The target is a lipoyl-binding domain-containing protein from Bacillota, or possibly one domain of it: MEKKLLMPKLRPEMEKAVLCAWLKEVGDEIKSGEPVYEIETDKVVTQVESSYDGVLKSKLYEEGDTVDVLLPVALVEEKQEAV

The starting antibody Fv, numbered sequentially along each of VH and VL: VH: EVKLHQSGAELVNPGASVKISCKAPGYTSTIFLMEWVKQRPGHGLEWIGEIVSNDSDINYNEKFKDKATFTADTSSNTAYMQLSSLTSDDSAVYYCAKQAALYWGQGTTVTVSS VL: DIELTQSPSSMYASLGERVTITCKASQDVEKYLNWFQQKPGKSPKTLIYHASYLQDGVPSRFSGSGSGQDYSLIISSLEFEDMGIYYCLQGLSTPSTFGGGTKLELK

Computed backbone of the complex, before any changes:
């Protein structure tokens, strides 16, 4: 099962942000709450965390790209827990 | 407002294959996520799957994994869906959609003759 | 697969009337829910994304609300051009799934 990480809408008037850094590589394991990429808005850099445990499967934008809010930025394959 | 351009209608024989193209506007070399959707009268809408244009990820709906094959060419901003072993059940309008279904193509009608 | 149940399946409404269409998901879709309109012979047109955000170029009489499993599309004052079929779509997890549609007709 794959889930999408979105460009967050941090403020009501925010329409877009710059993806300024990737903190994970495709194939990396990700834990819920772990930062995956950084965005920049109005000179403020914010880390975007995953809500899911899983593996980073795809990056949809490159560093320096401007992305509208709430569009998909990354695909994460959510891992099923084994007991 | 339609911003995606799909290839034209297809009339094909049973057992044949067809390849539908979907071109996104914009500059080349932009990574994109393209989704494919089937619509038949009386059957609603079905998500066929999605492809990331640099081939980093392809997801098929289990129902279509033996029917559809996705490819993409990032240099031309074009995604492709090939449908194989066509039957009358494959007669439908097929849409491409981009950016989590924010933008849609105009649709491509595939008619499989009996 | 996440099922989306739309209500009503069809309805009649008068110009200027407030219209509410609902979409119930079989599990939490975390606001990864879009609404789109389709007119006969036309491609879909997205109205609302992420439950409540208005797509560029869509009239402000359209709005969306909801969270978890329960979502609504609202037309505050029906216009003649609003006739067509309305669908919800969840994009949280693969496979993405659609509601059965709501046909909106002028009374």

Every structure and binding outcome here is computed rather than measured.

If VL Y49W is introduced into the starting design, the predicted verdict for binding is impairment. The tyrosine, a framework residue, rests against target L70. With tryptophan in its place, the complex has no reliable modelled arrangement, so there are no new contacts to explain the loss. The starting design remains the best design so far.

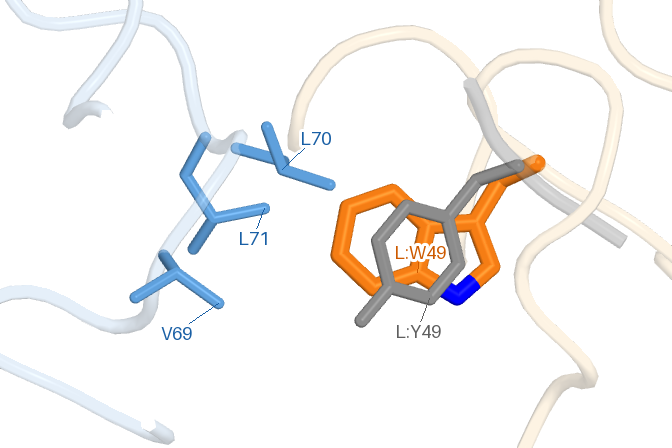
VL Y49W near target V69, L70 and L71, with the old side chain in gray, the new one in orange and target residues in blue. Throughout, dashed lines are the polar contacts of just the one model drawn; the text counts only contacts that most of the models share.

With VH E50W, the binder is predicted to bind the target more avidly. The glutamate in CDR-H2 sits close to target E2, putting two negative charges side by side. Tryptophan removes that pairing and lays its broad ring against target E2, K4 and L75. Further contacts appear around it: VH L33 with target L75, VH D57 with target K57, and VL T94 with target E2. Relief of repulsion and added packing probably both contribute, and the swap is carried forward.

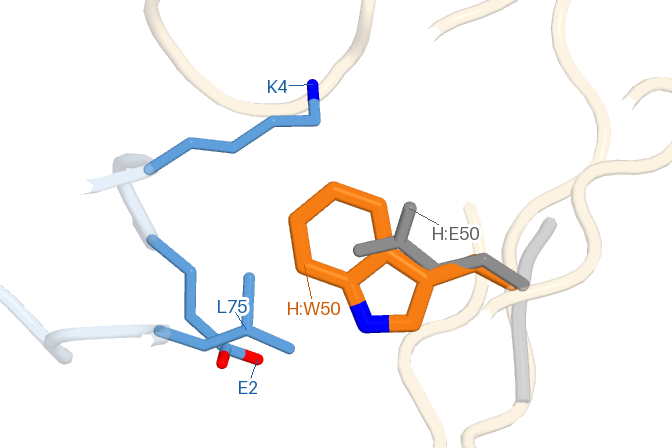
VH E50W with target E2, K4 and L75.

Model output for VH S56T with VL Y49W/G91F: greatly impaired binding to the target. Beforehand, VH S56 in CDR-H2 hydrogen-bonds to target S58, VL Y49 lies on target L70, and the backbone of VL G91 in CDR-L3 hydrogen-bonds to target K4. The new design cannot be placed on the target with confidence, and the loss cannot be pinned on any one swap. None is kept.

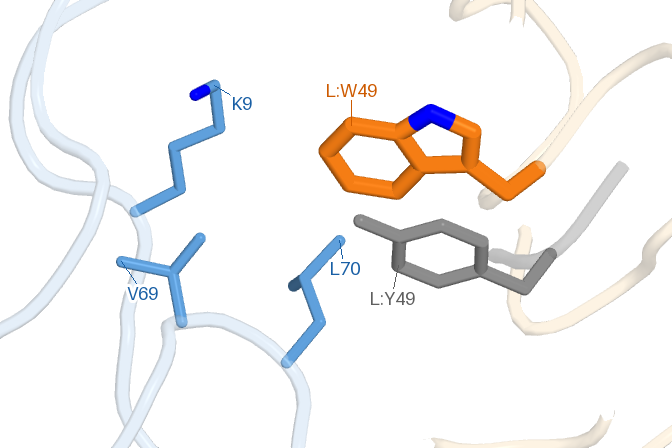
VL Y49W, one of this design's swaps, with target K9, V69 and L70.

The computed binding call for VH V52P with VL Y53D/L92I is a large loss. In CDR-H2, proline only grazes target L60, where valine made a firmer contact. In CDR-L2, aspartate gives up the tyrosine's contacts with target K9 and L70. In CDR-L3, the leucine's packing against target K3 gives way to a hydrogen bond between the backbones of VL I92 and target K4.

The whole binder also moves. VH I31 reaches target Y61 and D65, and VH L33 trades target L75 for P72, but VH W50 leaves target E2 and VH S56 loses its bond to target S58. New contacts need not make up for those they displace. The best design so far still carries only VH E50W.

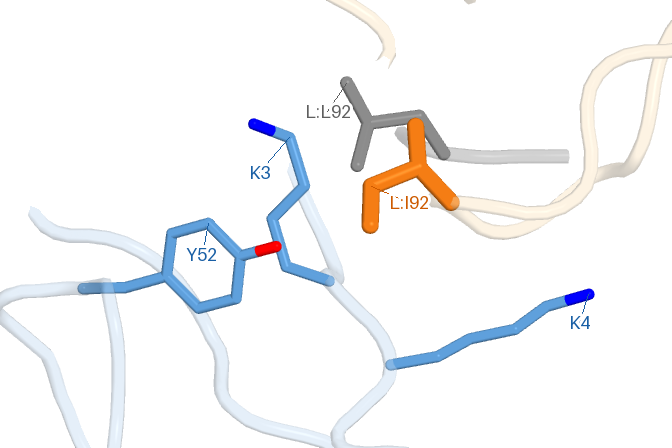
VL L92I with target K3, K4 and Y52.

If VH S29K is introduced, the predicted verdict is improvement. Neither serine nor lysine at this CDR-H1 position holds a consistent contact with the target in this comparison, so the contacts do not explain the gain. A longer-range attraction to acidic target residues is conceivable, but only a guess. The swap joins VH E50W in the best design so far.

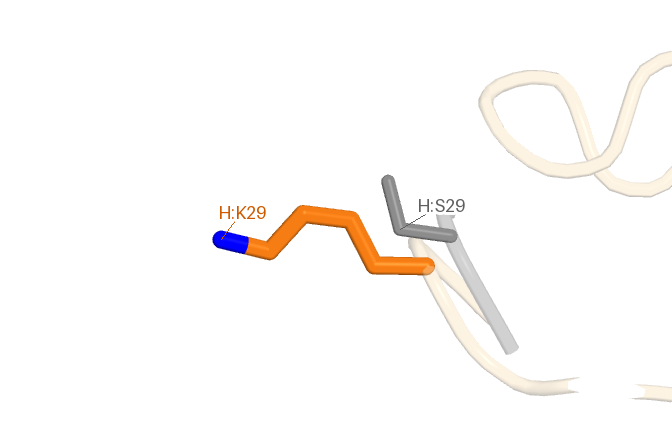
VH S29K, with no target residue near enough to be drawn.

With VL L92F, the binder is expected to bind the target far less avidly. The leucine leans on target K3, whose long side chain offers a nonpolar stretch below its charged tip. The phenylalanine design yields no dependable pose. A rigid ring may be hard to accommodate among the present neighbours, though no contact shows this. Leucine stays.

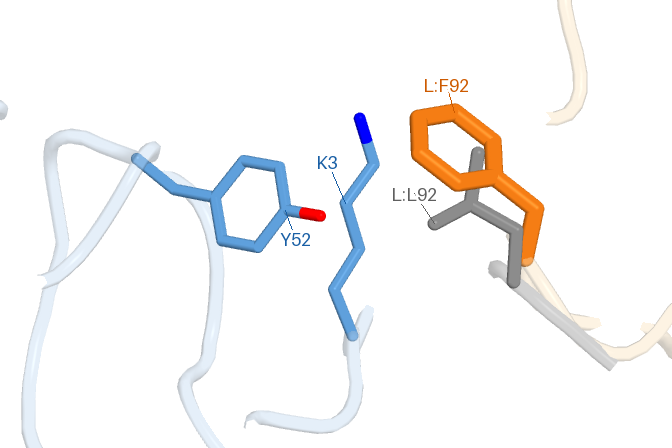
VL L92F laid onto the earlier design's pose, with target K3 and Y52.

Model output for VL Y53S: essentially unaltered binding to the target. The tyrosine lies against target K9 and L70, whereas the much smaller serine just brushes L70. Losing the ring costs little, which suggests that a residue can sit in the interface without contributing much. The swap brings no advantage and is not adopted.

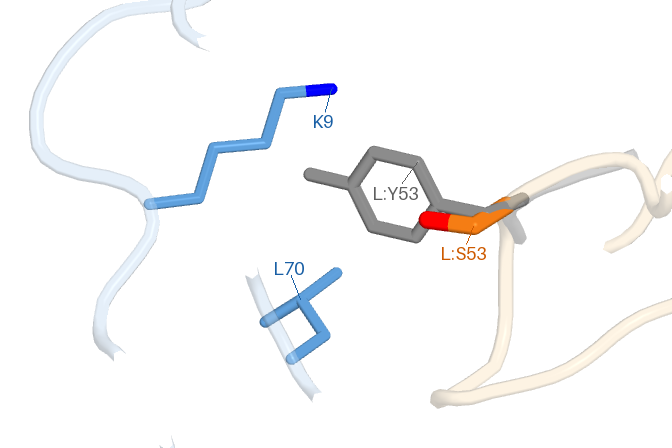
VL Y53S with target K9 and L70.

The predicted binding call for VL Y53I is a loss. Isoleucine still meets target L70 but no longer K9, and the nearby VL Y49 loses its own contact with target L70. Since serine is tolerated here, the missing ring is unlikely to be the cause. More plausibly, the branched side chain disturbs how its neighbours fit around that leucine. Tyrosine is retained.

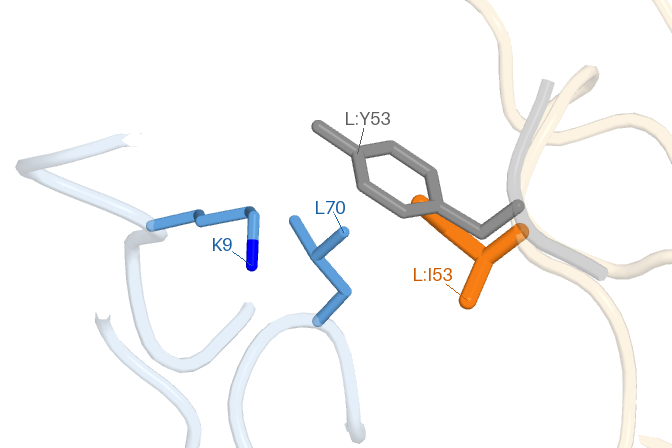
VL Y53I with target K9 and L70.

If VH W50R and VL H50T/L92W are introduced together, the computed verdict is severe impairment. These swaps replace the tryptophan that spans target E2, K4 and L75, the CDR-L2 histidine on target L70, and the leucine on target K3. Arginine might seem a natural partner for target E2, but it would also approach the positive K4. No trustworthy pose is available to test that idea or separate the swaps, and all are dropped.

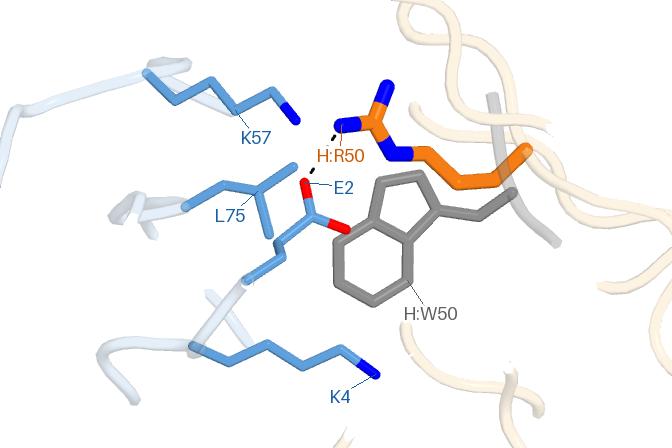
VH W50R with target E2, K4, K57 and L75.

With VH S56E, the binder is predicted to hold the target far less avidly. The serine hydrogen-bonds to S58 in a strand of the target. Glutamate is longer and charged, and it would sit next to the acidic VH D57. It may be unable to reproduce the serine's bond, although the modelled complex is too uncertain to tell. Serine stays.

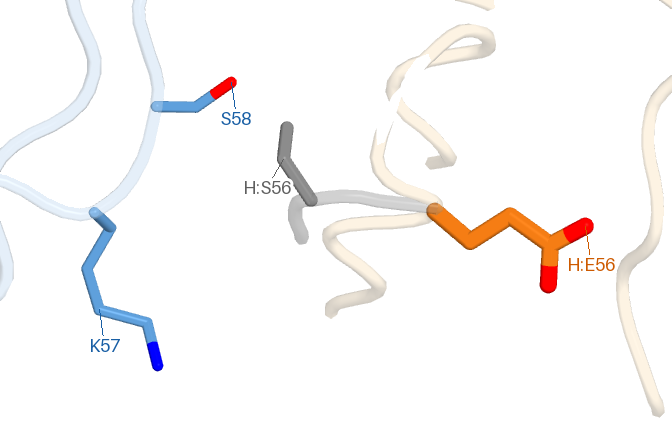
VH S56E laid onto the earlier design's pose, with target K57 and S58.

Model output for VL E30Y/H50D/Y53H: sharply impaired binding. In the best design so far, VL E30 in CDR-L1 hydrogen-bonds to target Y52, VL H50 touches target L70, and VL Y53 touches target K9 and L70. The new design has no well-defined placement. A charged aspartate beside a leucine is one plausible cost and a lost hydrogen bond another, but neither is isolated. The swaps are discarded.

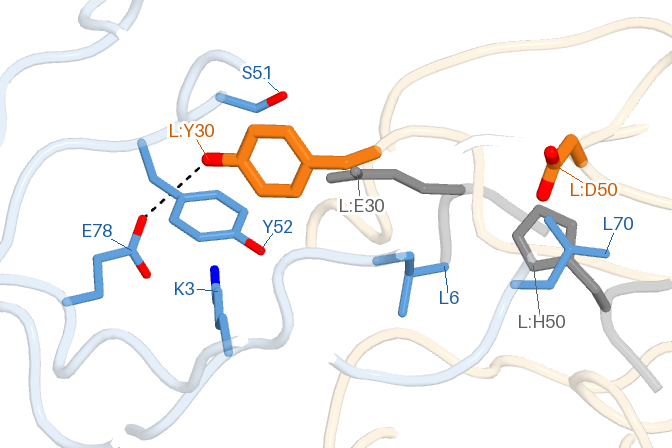
VL E30Y/H50D with target K3, L6, S51, Y52, L70 and E78.

The computed call for VL S93K against the target is a large loss in binding. This small CDR-L3 serine fits against target M1 and K3. Lysine would bring bulk and positive charge next to target K3, so crowding or repulsion is a reasonable inference, though no reliable pose confirms it. The best design so far is unchanged.

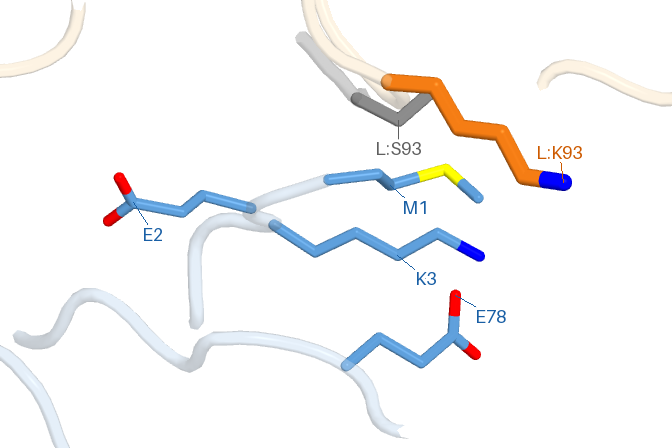
VL S93K laid onto the earlier design's pose, with target M1, E2, K3 and E78.

If VH D57K and VL Y32F/L92V are introduced, the predicted verdict is a large impairment. VH D57 in CDR-H2 lies near the like charge of target E2, but it also contacts target K57 and L75, so reversing its charge could trade one repulsion for another. VL Y32 in CDR-L1 hydrogen-bonds to the backbone of target K4 and rests on K4 and L6, and phenylalanine lacks its hydroxyl. Valine shortens the side chain facing target K3. Without a credible new pose the cause stays open, and nothing is carried forward.

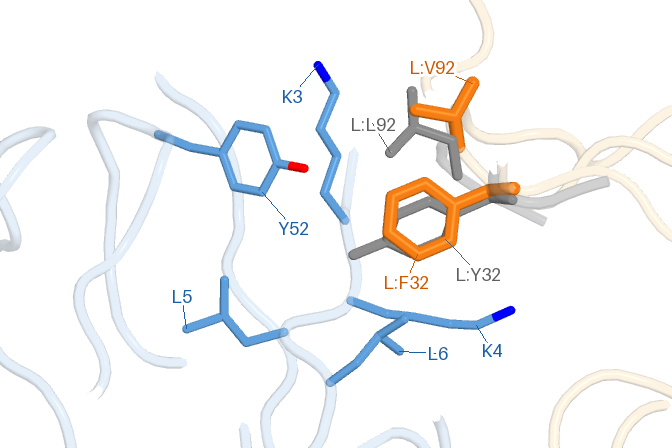
VL Y32F/L92V laid onto the earlier design's pose, with target K3, K4, L5, L6 and Y52.

With VH S56G, the binder is expected to bind much less avidly. Glycine loses the hydrogen bond to target S58 and makes no lasting contact of its own. The binder shifts, separating VH D57 from target L75 and removing the packing of VL T94 against target E2. Both a longer side chain and none at all fare badly here, suggesting that serine helps fix the pose through its hydroxyl, its effect on loop shape, or both. It is retained.

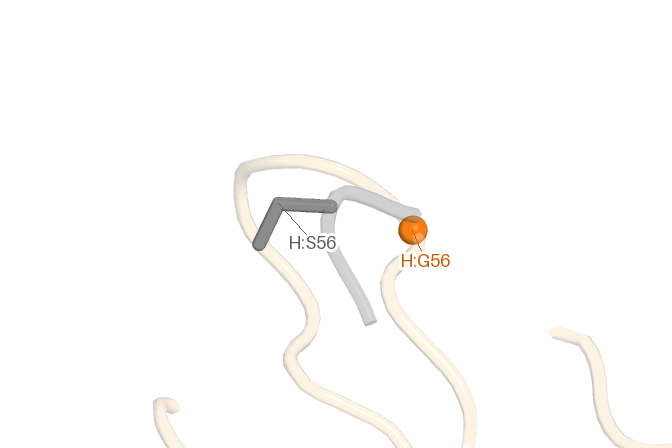
VH S56G, with the old binder laid onto the new pose and no target residue near enough to be drawn.

Model output for VL Y32Q: improved binding to the target. Glutamine keeps the contact with target L6 but gives up both the tyrosine's packing against target K4 and its hydrogen bond to that residue's backbone. The contacts alone do not account for a gain, though a slimmer, more flexible side chain may fit this spot more easily. The swap is carried forward with VH S29K/E50W.

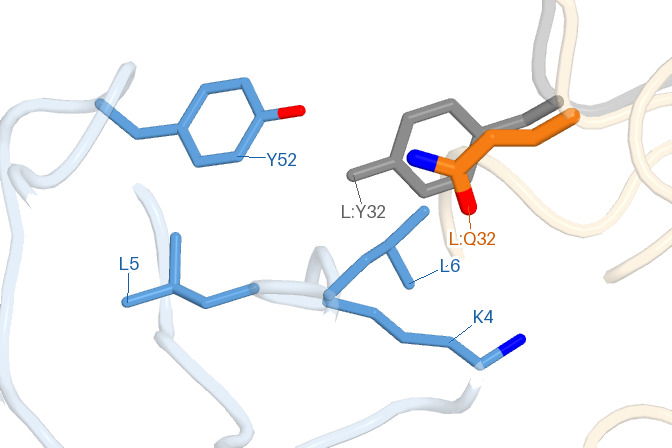
VL Y32Q with target K4, L5, L6 and Y52.

The predicted binding call for VL Y49W/G91E/L92F is a gain. VL W49 covers target L71 as well as L70. VL E91 keeps the glycine's backbone hydrogen bond to target K4 and adds a salt bridge to the same lysine. VL F92 lies against target K3 as leucine did, while VH A100 in CDR-H3 loses touch with target P72. All three swaps are kept.

Recall that VL Y49W and VL L92F each weaken predicted binding when made alone in earlier designs. The salt bridge may outweigh their costs, or swaps adopted since, such as VL Y32Q, may change how they fit. VL G91E is never tested alone, so the credit belongs to the combination.

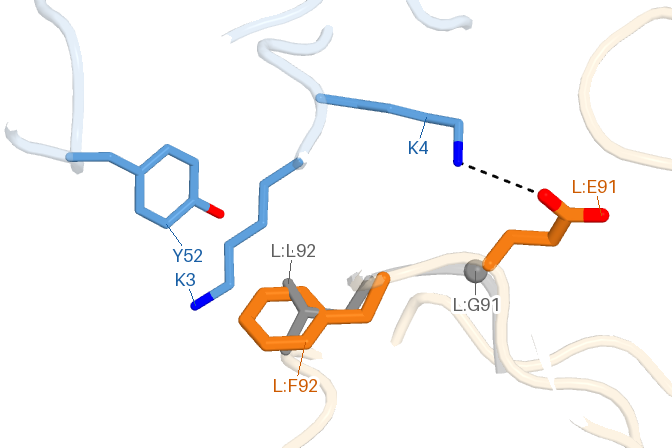
VL G91E/L92F with target K3, K4 and Y52.

The best design overall carries VH S29K/E50W and VL Y32Q/Y49W/G91E/L92F: VH: EVKLHQSGAELVNPGASVKISCKAPGYTKTIFLMEWVKQRPGHGLEWIGWIVSNDSDINYNEKFKDKATFTADTSSNTAYMQLSSLTSDDSAVYYCAKQAALYWGQGTTVTVSS VL: DIELTQSPSSMYASLGERVTITCKASQDVEKQLNWFQQKPGKSPKTLIWHASYLQDGVPSRFSGSGSGQDYSLIISSLEFEDMGIYYCLQEFSTPSTFGGGTKLELK

It is predicted to bind far better than the starting design, and its interface is modelled with confidence. In this complex VH K29 does reach the target, lying against Y61 and hydrogen-bonding to the backbone of T66, while VH T30 hydrogen-bonds to target E62.

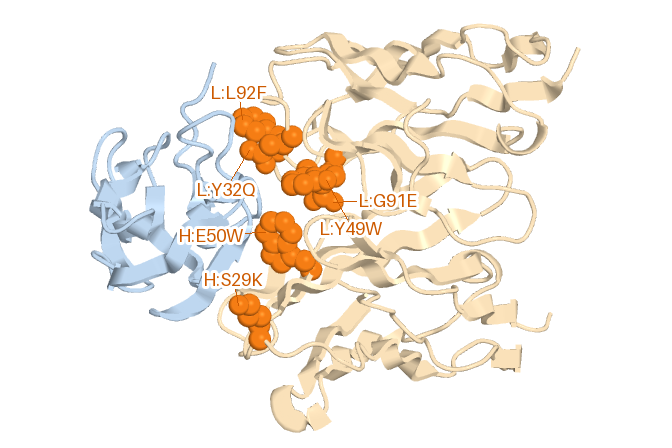
The whole final complex, with the target in pale blue, the binder in pale orange and side chains that differ from the start as orange spheres.

What does this target want from a binder? Around target E2, K4 and L75, the predictions favor a large, uncharged aromatic at VH 50. At target S58 they favor the small hydroxyl side chain of serine at VH 56. Along target K3 to L6 they favor serine at VL 93, glutamine at VL 32, and an acid at VL 91 to pair with K4, the last only shown in company with VL F92 and W49. Target leucines stay covered by nonpolar or aromatic side chains: L60 by VH I31, L33 and V52, and L70 by VL W49, H50 and Y53, although serine does about as well at VL 53.

The predictions argue against an acid at VH 50, lysine at VL 93, glycine or glutamate at VH 56, and isoleucine at VL 53. They also caution against adding bulk at VL 49 or VL 92 in isolation, since the larger rings there are favored only as part of a combination.